A proline, set beside a glycine in a loop between two strands, marks the site examined here on the bacterial transcription elongation factor GreA. The binder was a helical miniprotein of 92 residues. Nothing was measured at the bench: every structure and outcome below is a computational prediction.

Target sequence: MKEAKKKLENEIRKLGRELKAEIPKALKTAAAMGDLSENADYQAAKERQSFLQVRLAQLRERLATLSMVNLSKIPTDKVSYGSKVVLLDLDTDKEVTYKLVSSEESNVKEGLISTASPIGQSLMGREEGDEVQIRTPGGIKNYEIVQFTTLHDG

Starting binder sequence: MTPQQAVKVFLILIEFSAKENEELKKAYEMFEKFYKELKETEGDKEKYKEALRKQMKILEEIADKFIFLETPLHERILKIYDAIKEMLKALQ

In silico complex, binder last:
């Protein structure tokens, strides 16, 4: 909790600085080319700007909720933040287990996946037996939710 | 959008984050090598197609790693993949 909050604050500070300093500089430099609609550097800077704005909003929301986790507001019957989820990989028939955490706490090697990732977003609000599909290069990953716990289960 | 354009956009998008994130650093290096290979082969249609096919296979082989990235980055990688596929179709 305390460490996760500190990581969030550090990330917000870093991205905020990039949005306020580096992105305007990159946009100004690219804009000097004249034709903005076909300028790959300008388009990339605009997309980075949009990404940072969305990510900062998400991080600020996460920071606000991390300090004030209230178990009574977390569903008991749906996948949510803090859920440990057992998935059947329908493509390989192997079971894998993940815990849904904030992006700042994520570590895929440890089974900790972000609620802001495609897999995390697909699992949020789901129930046992639900199937989820996630688009990938060249295909679709298919999972079935075998079972899950919530923060209530400890 | 050409494969070069799509990859260039992605590289610029993650340039700063790759300095502080091991997985993004690996993605940056892979796509940077791909970008260089495309630039070096653009004058030779068959070598350019080979570079595209090679990268397409790599993306397919590690495809399940991208579902753990933040959604905007994942979408960018899908755009690169689609651009490769469309270019190969156009160069048949």
């Amino acid at each position: 909790m305390k460490e996760a909050k500190k990581k969030l604050e550090n990330e917000i500070r870093k991205l905020g600085r990039e949005l306020k300093a580096e992105i305007p500089k990159a946009l100004k430099t690219a804009a000097a080319m004249g034709d903005l609609s076909e300028n790959a550097d300008y388009q990339a800077a605009k997309e980075r700007q949009s990404f940072l704005q969305v990510r900062l909003a998400q991080l600020r929301e996460r920071l606000a909720t991390l300090s004030m986790v209230n178990l009574s507001k977390i569903p008991t019957d749906k996948v949510s933040y803090g859920s440990k989820v057992v998935l059947l990989d329908l493509d390989t028939d192997k079971e894998v287990t993940y815990k849904l955490v904030s992006s700042e706490e994520s570590n895929v090697k440890e089974g900790l996946i972000s609620t802001a990732s495609p897999i995390g977003q697909s699992l949020m609000g789901r129930e046992e037996g639900d199937e989820v599909q996630i688009r990938t290069p060249g295909g679709i990953k298919n999972y079935e939710i075998v079972q899950f716990t919530t923060l209530h289960d400890g | 959008m050409t494969p070069q354009q799509a990859v260039k956009v992605f590289l610029i998008l993650i340039e700063f984050s790759a300095k502080e994130n091991e997985e993004l650093k690996k993605a940056y290096e892979m796509f940077e090598k791909f970008y260089k290979e495309l630039k070096e082969t653009e004058g030779d249609k068959e070598k350019y197609k080979e570079a595209l096919r090679k990268q397409m296979k790599i993306l397919e082989e590690i495809a399940d790693k991208f579902i753990f990235l933040e959604t905007p980055l994942h979408e960018r990688i899908l755009k690169i993949y689609d651009a490769i596929k469309e270019m190969l179709k156009a160069l048949q």

In the starting model, binder helices 3 and 4 met the target's Pro137 loop and the neighbouring surface around Ile119, while helix 1 reached target Lys14, Glu18 and Phe51. Each variant was made from, and compared with, the best design up to that point, called the template. All mutations were in the binder.

## Variant 1: Leu78→Ala

Leu78→Ala was predicted to be severely damaging. In the template, this helix 4 leucine lay against target Arg135, Thr136 and Pro137, where a strand runs into the loop. With alanine, the binder could no longer be placed reliably on the target. A methyl group was probably too short to cover this stretch, implying that the leucine served as a hydrophobic anchor.

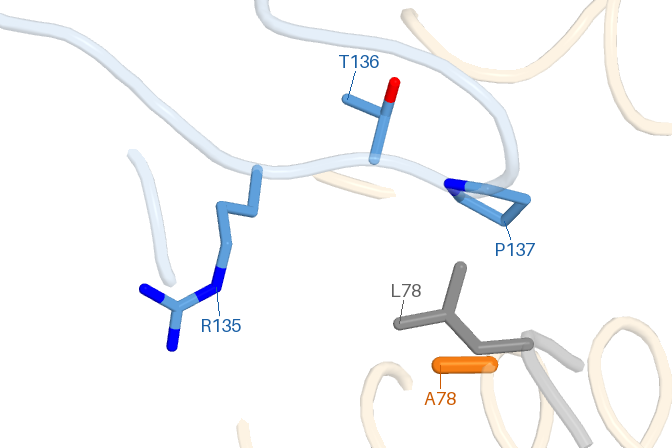
Leu78→Ala beside target Arg135, Thr136 and Pro137, with the old side chain in gray, the new one in orange and target residues in blue. Each close-up shows one of several predicted models, with close polar atoms joined by dashes; some don't hold up in repeat predictions, and the text doesn't count them.

## Variant 2: Ile12→Val and Leu78→Glu

Together, Ile12→Val and Leu78→Glu were predicted to be highly damaging. Glu78 still touched target Thr136 and Pro137 but not Arg135, and the salt bridge from binder Asp82 to that arginine disappeared. In helix 1, where Ile12 had no stable contact, Val12 met target Ala44 and binder Val9 reached target Glu47. A carboxylate may have been a poor replacement for the nonpolar leucine, although the two mutations were not separated.

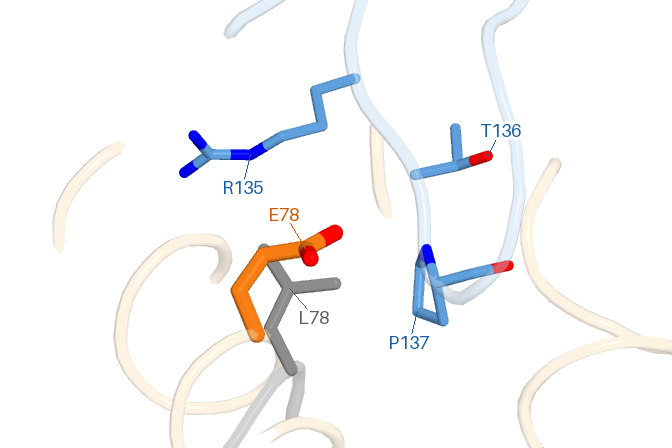
Leu78→Glu, shown with target Arg135, Thr136 and Pro137.

## Variant 3: Leu13→Trp

The prediction for Leu13→Trp was that it would be tolerated, with little change either way. Leu13, in helix 1, rested against target Phe51. Tryptophan kept that contact and extended to target Arg48. The position evidently had room for a larger hydrophobic group, but the added surface brought no clear benefit.

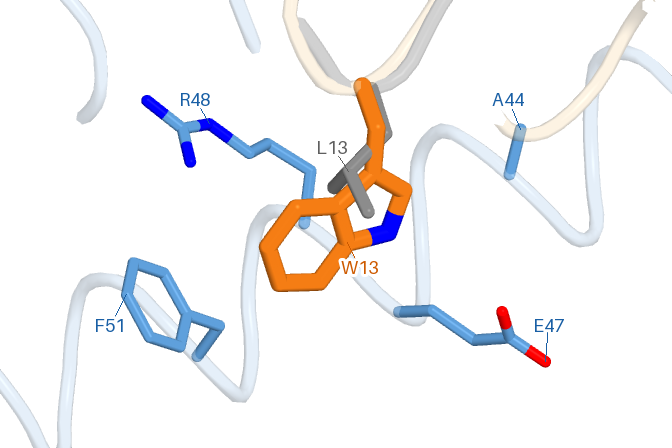
Leu13→Trp near target Ala44, Glu47, Arg48 and Phe51.

## Variant 4: Glu60→Leu and Ile67→Phe

Combining Glu60→Leu with Ile67→Phe, both in helix 3, had a strongly damaging predicted effect. Glu60 had only grazed target Pro137 and Gly138. Ile67 had been nestled among target Ile119, Ile134 and Tyr143, with its backbone hydrogen-bonded to that of Ile119. The variant yielded no dependable model of the complex. Crowding by the phenyl ring was a plausible cause, but a contribution from Leu60 could not be excluded.

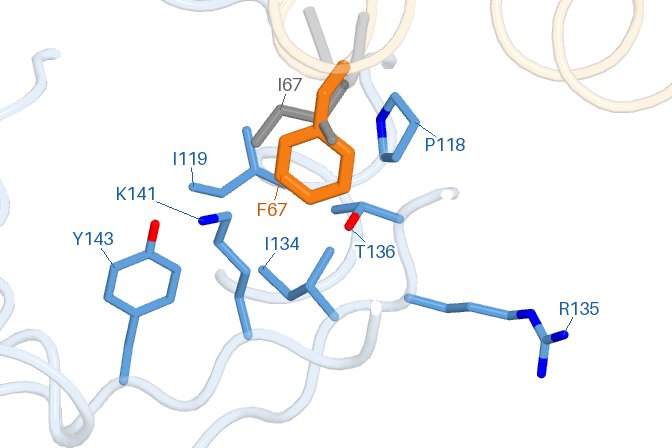
Ile67→Phe among target residues including Ile119, Ile134 and Tyr143.

## Variant 5: Leu13→Lys

Leu13→Lys was predicted to be very damaging. The leucine's contact with target Phe51 was lost, and lysine found no lasting partner. Since tryptophan had been accepted, this surface seemed to prefer a hydrophobic side chain of either size to a positive charge, which nearby target Arg48 may also have repelled.

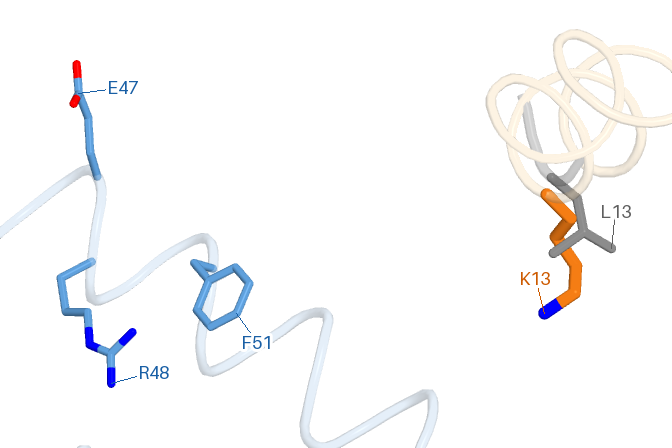
Leu13→Lys with target Glu47, Arg48 and Phe51.

## Variant 6: Ile67→Trp

On its own, Ile67→Trp was severely damaging in the prediction. Isoleucine had fitted against target Ile119, Ile134 and Tyr143, whereas tryptophan left the binder's position uncertain. The rigid indole was probably too large for this hydrophobic space, and pushing the helix outward would also have strained the backbone hydrogen bond to target Ile119.

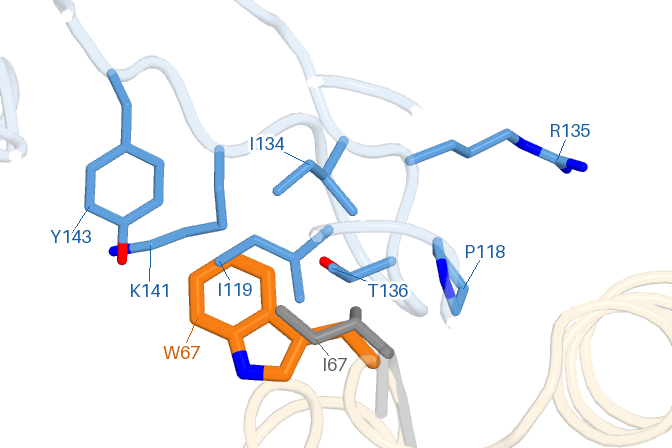
Ile67→Trp and the surrounding target residues, including Pro118, Ile119, Ile134 and Tyr143.

## Variant 7: Glu70→Tyr

Glu70→Tyr was predicted to be tolerated, leaving the design about level with the template. From the loop between helices 3 and 4, Glu70 had formed a salt bridge with target Arg55 and a hydrogen bond with target Ser103. Tyrosine gave these up and leaned against target Gln58 and Ala116. The new packing may have offset the lost polar interactions, and a negative charge appeared dispensable here.

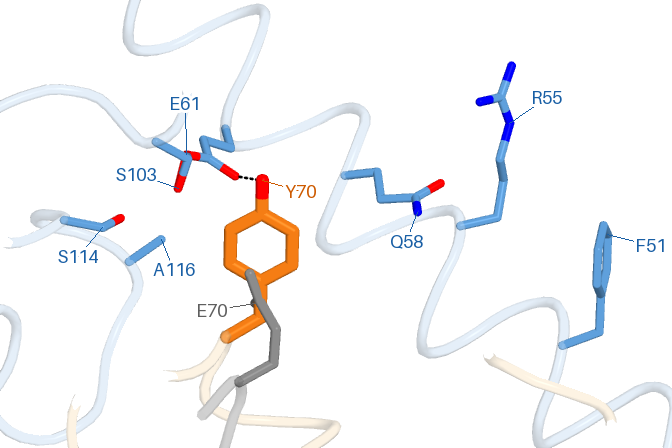
Glu70→Tyr near target residues including Arg55, Gln58, Ser103 and Ala116.

## Variant 8: Phe68→Ala

A heavily damaging effect was predicted for Phe68→Ala. The ring of Phe68, in helix 3, had occupied a hydrophobic patch formed by target Tyr98, Val108, Ile113 and Ile119. Without it, no trustworthy arrangement of the complex emerged. Alanine could not span this patch, so the mutation most likely removed a major source of nonpolar burial.

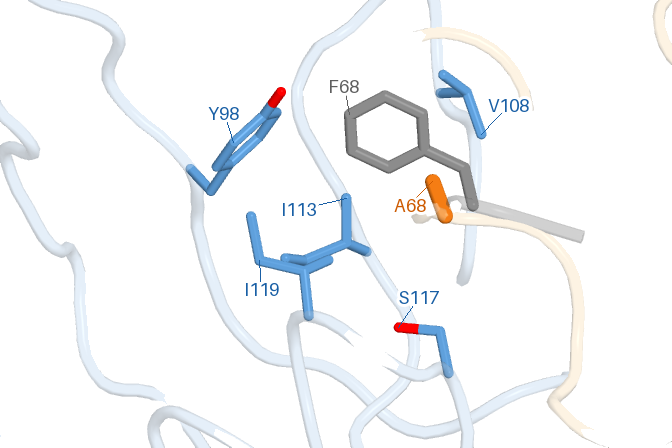
Phe68→Ala facing target Tyr98, Val108, Ile113, Ser117 and Ile119.

## Variant 9: Ile67→Trp and Arg76→Lys

Paired with Arg76→Lys, Ile67→Trp was predicted to be severely damaging. Arg76, in helix 4, had no persistent contact with the target, in contrast to the close fit of Ile67 against target Ile119 and Ile134. The binder again lacked a well-defined placement. Tryptophan alone had been enough to produce this result, and the conservative change at position 76 did not rescue it.

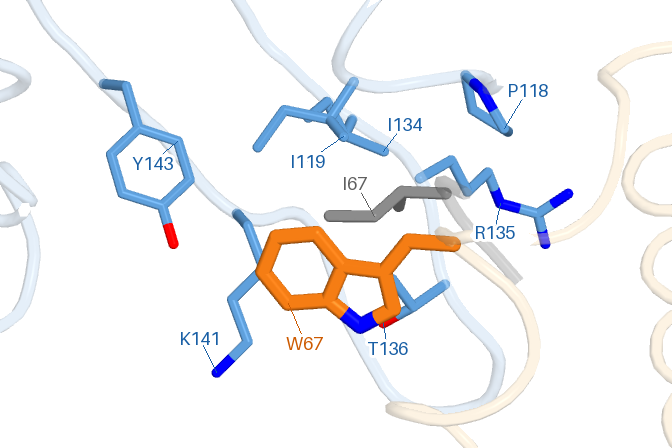
Ile67→Trp beside target residues including Ile119, Ile134, Lys141 and Tyr143.

## Variant 10: Glu60→Lys

The charge reversal Glu60→Lys was predicted to be tolerated and essentially neutral. Glutamate had brushed target Pro137 and Gly138, and lysine brushed only the proline. Binder Ala63 also lost its contact with that proline, at no evident cost. Position 60 appeared too peripheral for its charge to matter much.

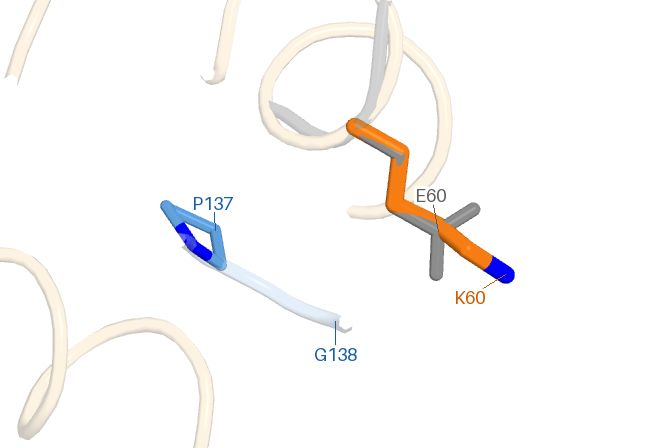
Glu60→Lys next to target Pro137 and Gly138.

## Variant 11: Ala63→Ser

Ala63→Ser was predicted to be damaging, though not drastically. Like the helix 3 alanine, serine sat against target Pro137, and it added hydrogen bonds to target Thr136 and the backbone of Gly138. Nearby, binder Glu60 settled against target Gly138, while binder Tyr81 exchanged its contact with that glycine for a hydrogen bond to the Pro137 backbone. The extra bonds may not have repaid the cost of removing water from a hydroxyl and rearranging the packing around the loop.

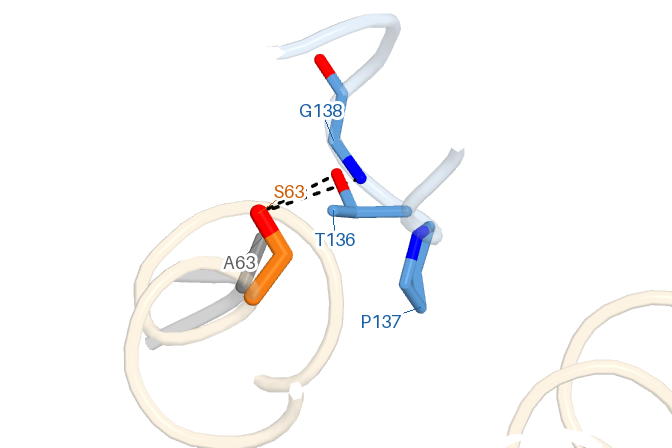
Ala63→Ser with target Thr136, Pro137 and Gly138.

## Variant 12: Glu20→Ile

The predicted effect of Glu20→Ile was plainly damaging. Glu20, in helix 1, had formed a salt bridge with target Lys14 while lying close to the like-charged target Glu11. Isoleucine still touched the lysine but took part in neither electrostatic interaction. The lost attraction apparently outweighed the relief from repulsion.

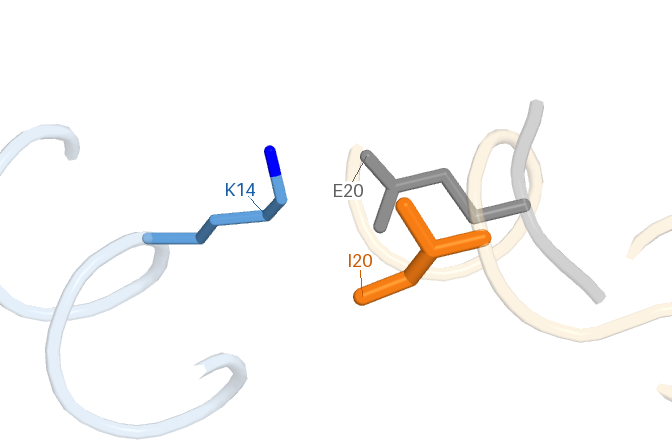
Glu20→Ile opposite target Lys14.

## Variant 13: Asp82→Trp

For Asp82→Trp, the prediction was clearly damaging. Asp82, in helix 4, had been paired with target Arg135 in a salt bridge. Tryptophan can stack against arginine, but here it made no consistent contact with the target. The mutation thus seemed to give up a useful charge pair for nothing in return.

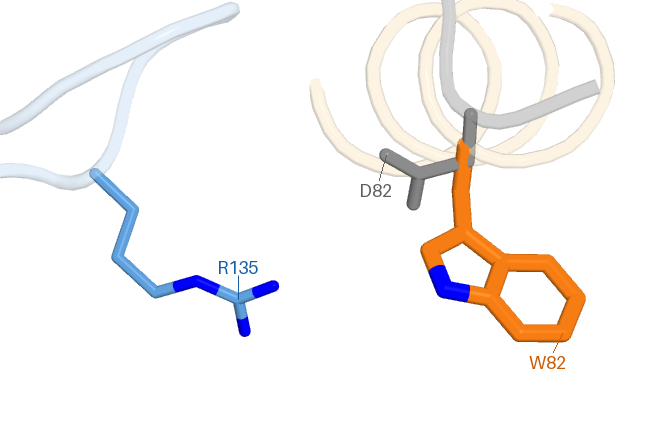
Asp82→Trp and target Arg135.

## Variant 14: Ile12→Asn

Ile12→Asn was predicted to be advantageous, and this variant became the template. Neither isoleucine nor asparagine at this helix 1 position engaged the target in a stable way, so the contacts did not explain the gain. An indirect effect on the binder's own structure was possible.

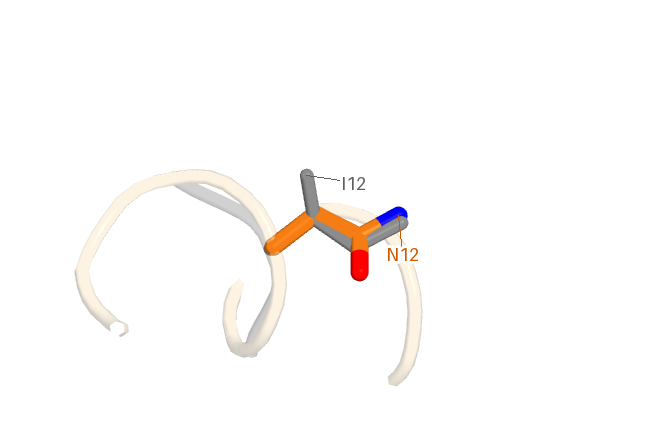
Ile12→Asn, with the previous binder superimposed on the new model and no target residue near enough to be drawn.

## Variant 15: Ile67→Tyr

In the Asn12 template, Ile67→Tyr was predicted to be strongly damaging. Tyrosine preserved the backbone hydrogen bond to target Ile119 and the contacts with Ile119 and Ile134. It also reached target Pro118, Thr136 and Lys141, and hydrogen-bonded to Tyr143 where isoleucine had simply rested against it. Broader contact therefore did not mean a better design. As with the other aromatic residues tried here, the ring may have been too bulky for a space suited to isoleucine.

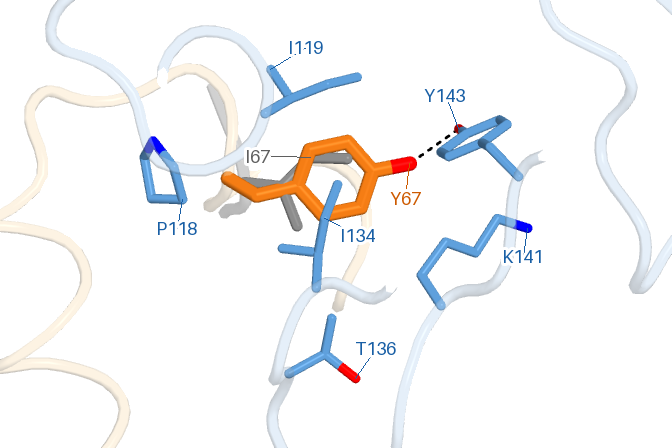
Ile67→Tyr amid target Pro118, Ile119, Ile134, Thr136, Lys141 and Tyr143.

## Variant 16: Glu70→Lys and Tyr81→Phe

Glu70→Lys and Tyr81→Phe were jointly predicted to be very damaging. Lys70 lost the hydrogen bond that glutamate made to target Ser103 and brought a positive charge close to target Arg55. Phe81, in helix 4, covered target Pro137 and Gly138 as tyrosine had. Repulsion at position 70 was the more visible explanation, but neither mutation was tested alone.

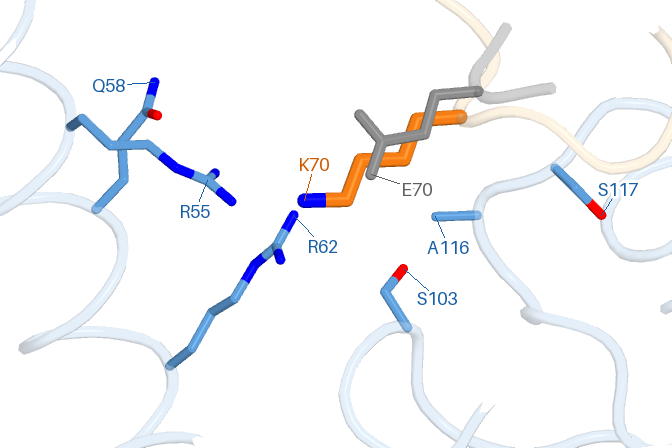
Glu70→Lys near target residues including Arg55, Gln58, Arg62 and Ser103.

## Variant 17: Leu69→Trp and Tyr81→Trp

The combination of Leu69→Trp and Tyr81→Trp was predicted to be advantageous, and both were carried into the template alongside Asn12. Loop residue 69 only skimmed target Ser117 and Pro118, before and after mutation. Trp81 lay over target Pro137 and Gly138, as tyrosine had. Aromatic rings pair well with proline, and the broader indole may have covered the loop more fully. With the partners unchanged and the mutations made together, however, the gain could not be assigned to either.

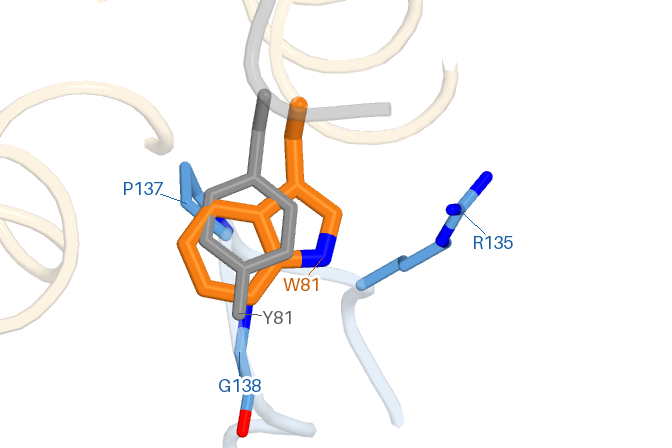
Tyr81→Trp beside target Arg135, Pro137 and Gly138.

## Variant 18: Ala63→Ile and Glu70→Gln

Ala63→Ile with Glu70→Gln was predicted to be severely damaging, and the template was retained. Ala63 had sat against target Pro137, and Glu70 had hydrogen-bonded to target Ser103. After mutation, the binder could not be positioned with any certainty. Glutamine can still form hydrogen bonds and position 70 had earlier accepted tyrosine, so crowding of the proline by Ile63 seemed the likelier cause, though it was not isolated.

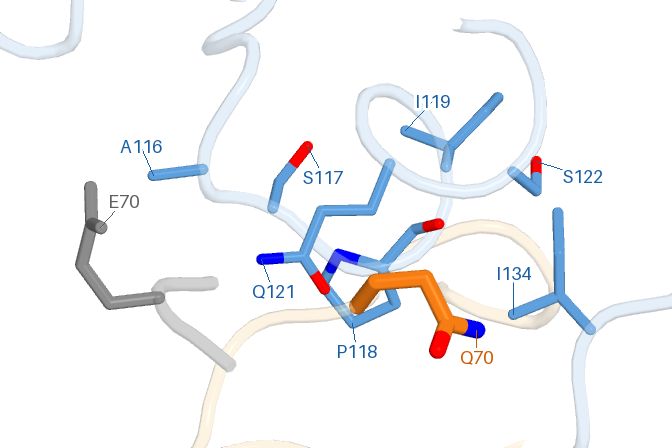
Glu70→Gln, with the variant superimposed on the template's model, near target residues including Ala116, Ser117, Pro118 and Gln121.

## The resulting design

The best design overall was variant 17, which differed from the start by Ile12→Asn, Leu69→Trp and Tyr81→Trp. Its interface was predicted with confidence and was formed by helices 3 and 4 and the loop between them. The starting contacts of helix 1 were no longer among its stable interactions.

Final binder sequence: MTPQQAVKVFLNLIEFSAKENEELKKAYEMFEKFYKELKETEGDKEKYKEALRKQMKILEEIADKFIFWETPLHERILKIWDAIKEMLKALQ

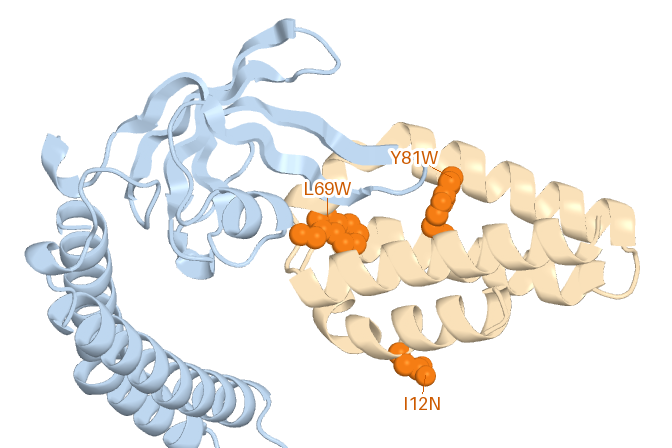
The complete final complex, with the target in pale blue, the binder in pale orange and the side chains that differ from the start as orange spheres.

## What the predictions favored

The predictions favored hydrophobic side chains of the right size at two adjoining parts of GreA. At the first, binder Phe68 covered target Tyr98, Val108, Ile113 and Ile119, while binder Ile67 fitted against target Ile119 and Ile134 and made a backbone hydrogen bond. Position 68 called for a large nonpolar group, whereas position 67 did better with isoleucine than in any variant bearing an aromatic ring there. At the second, target Pro137 was enclosed by binder Ala63, Phe66, Ile77, Leu78 and Trp81. The preferred arrangement had a small nonpolar residue at 63, a full-length aliphatic one at 78 and an aromatic one at 81.

Polar interactions bordered this core, and an acid at binder position 82 was favored for pairing with target Arg135. Binder Asp64 paired with target Lys141, Thr71 hydrogen-bonded to target Ala116 and Gln121, and His74 to the backbone of target Arg135, although these binder positions were never varied. Positions 60 and 70 allowed some latitude, and asparagine was preferred to isoleucine at 12 for reasons that remained unclear. In the starting design, helix 1 favored a hydrophobic residue at 13 and an acid at 20.

The predictions argued against shrinking Phe68 or Leu78, enlarging Ile67 or Ala63, removing the salt bridge to target Arg135 and, more tentatively, placing a positive charge near target Arg55. Added contacts or hydrogen bonds were not in themselves a sign of stronger predicted binding.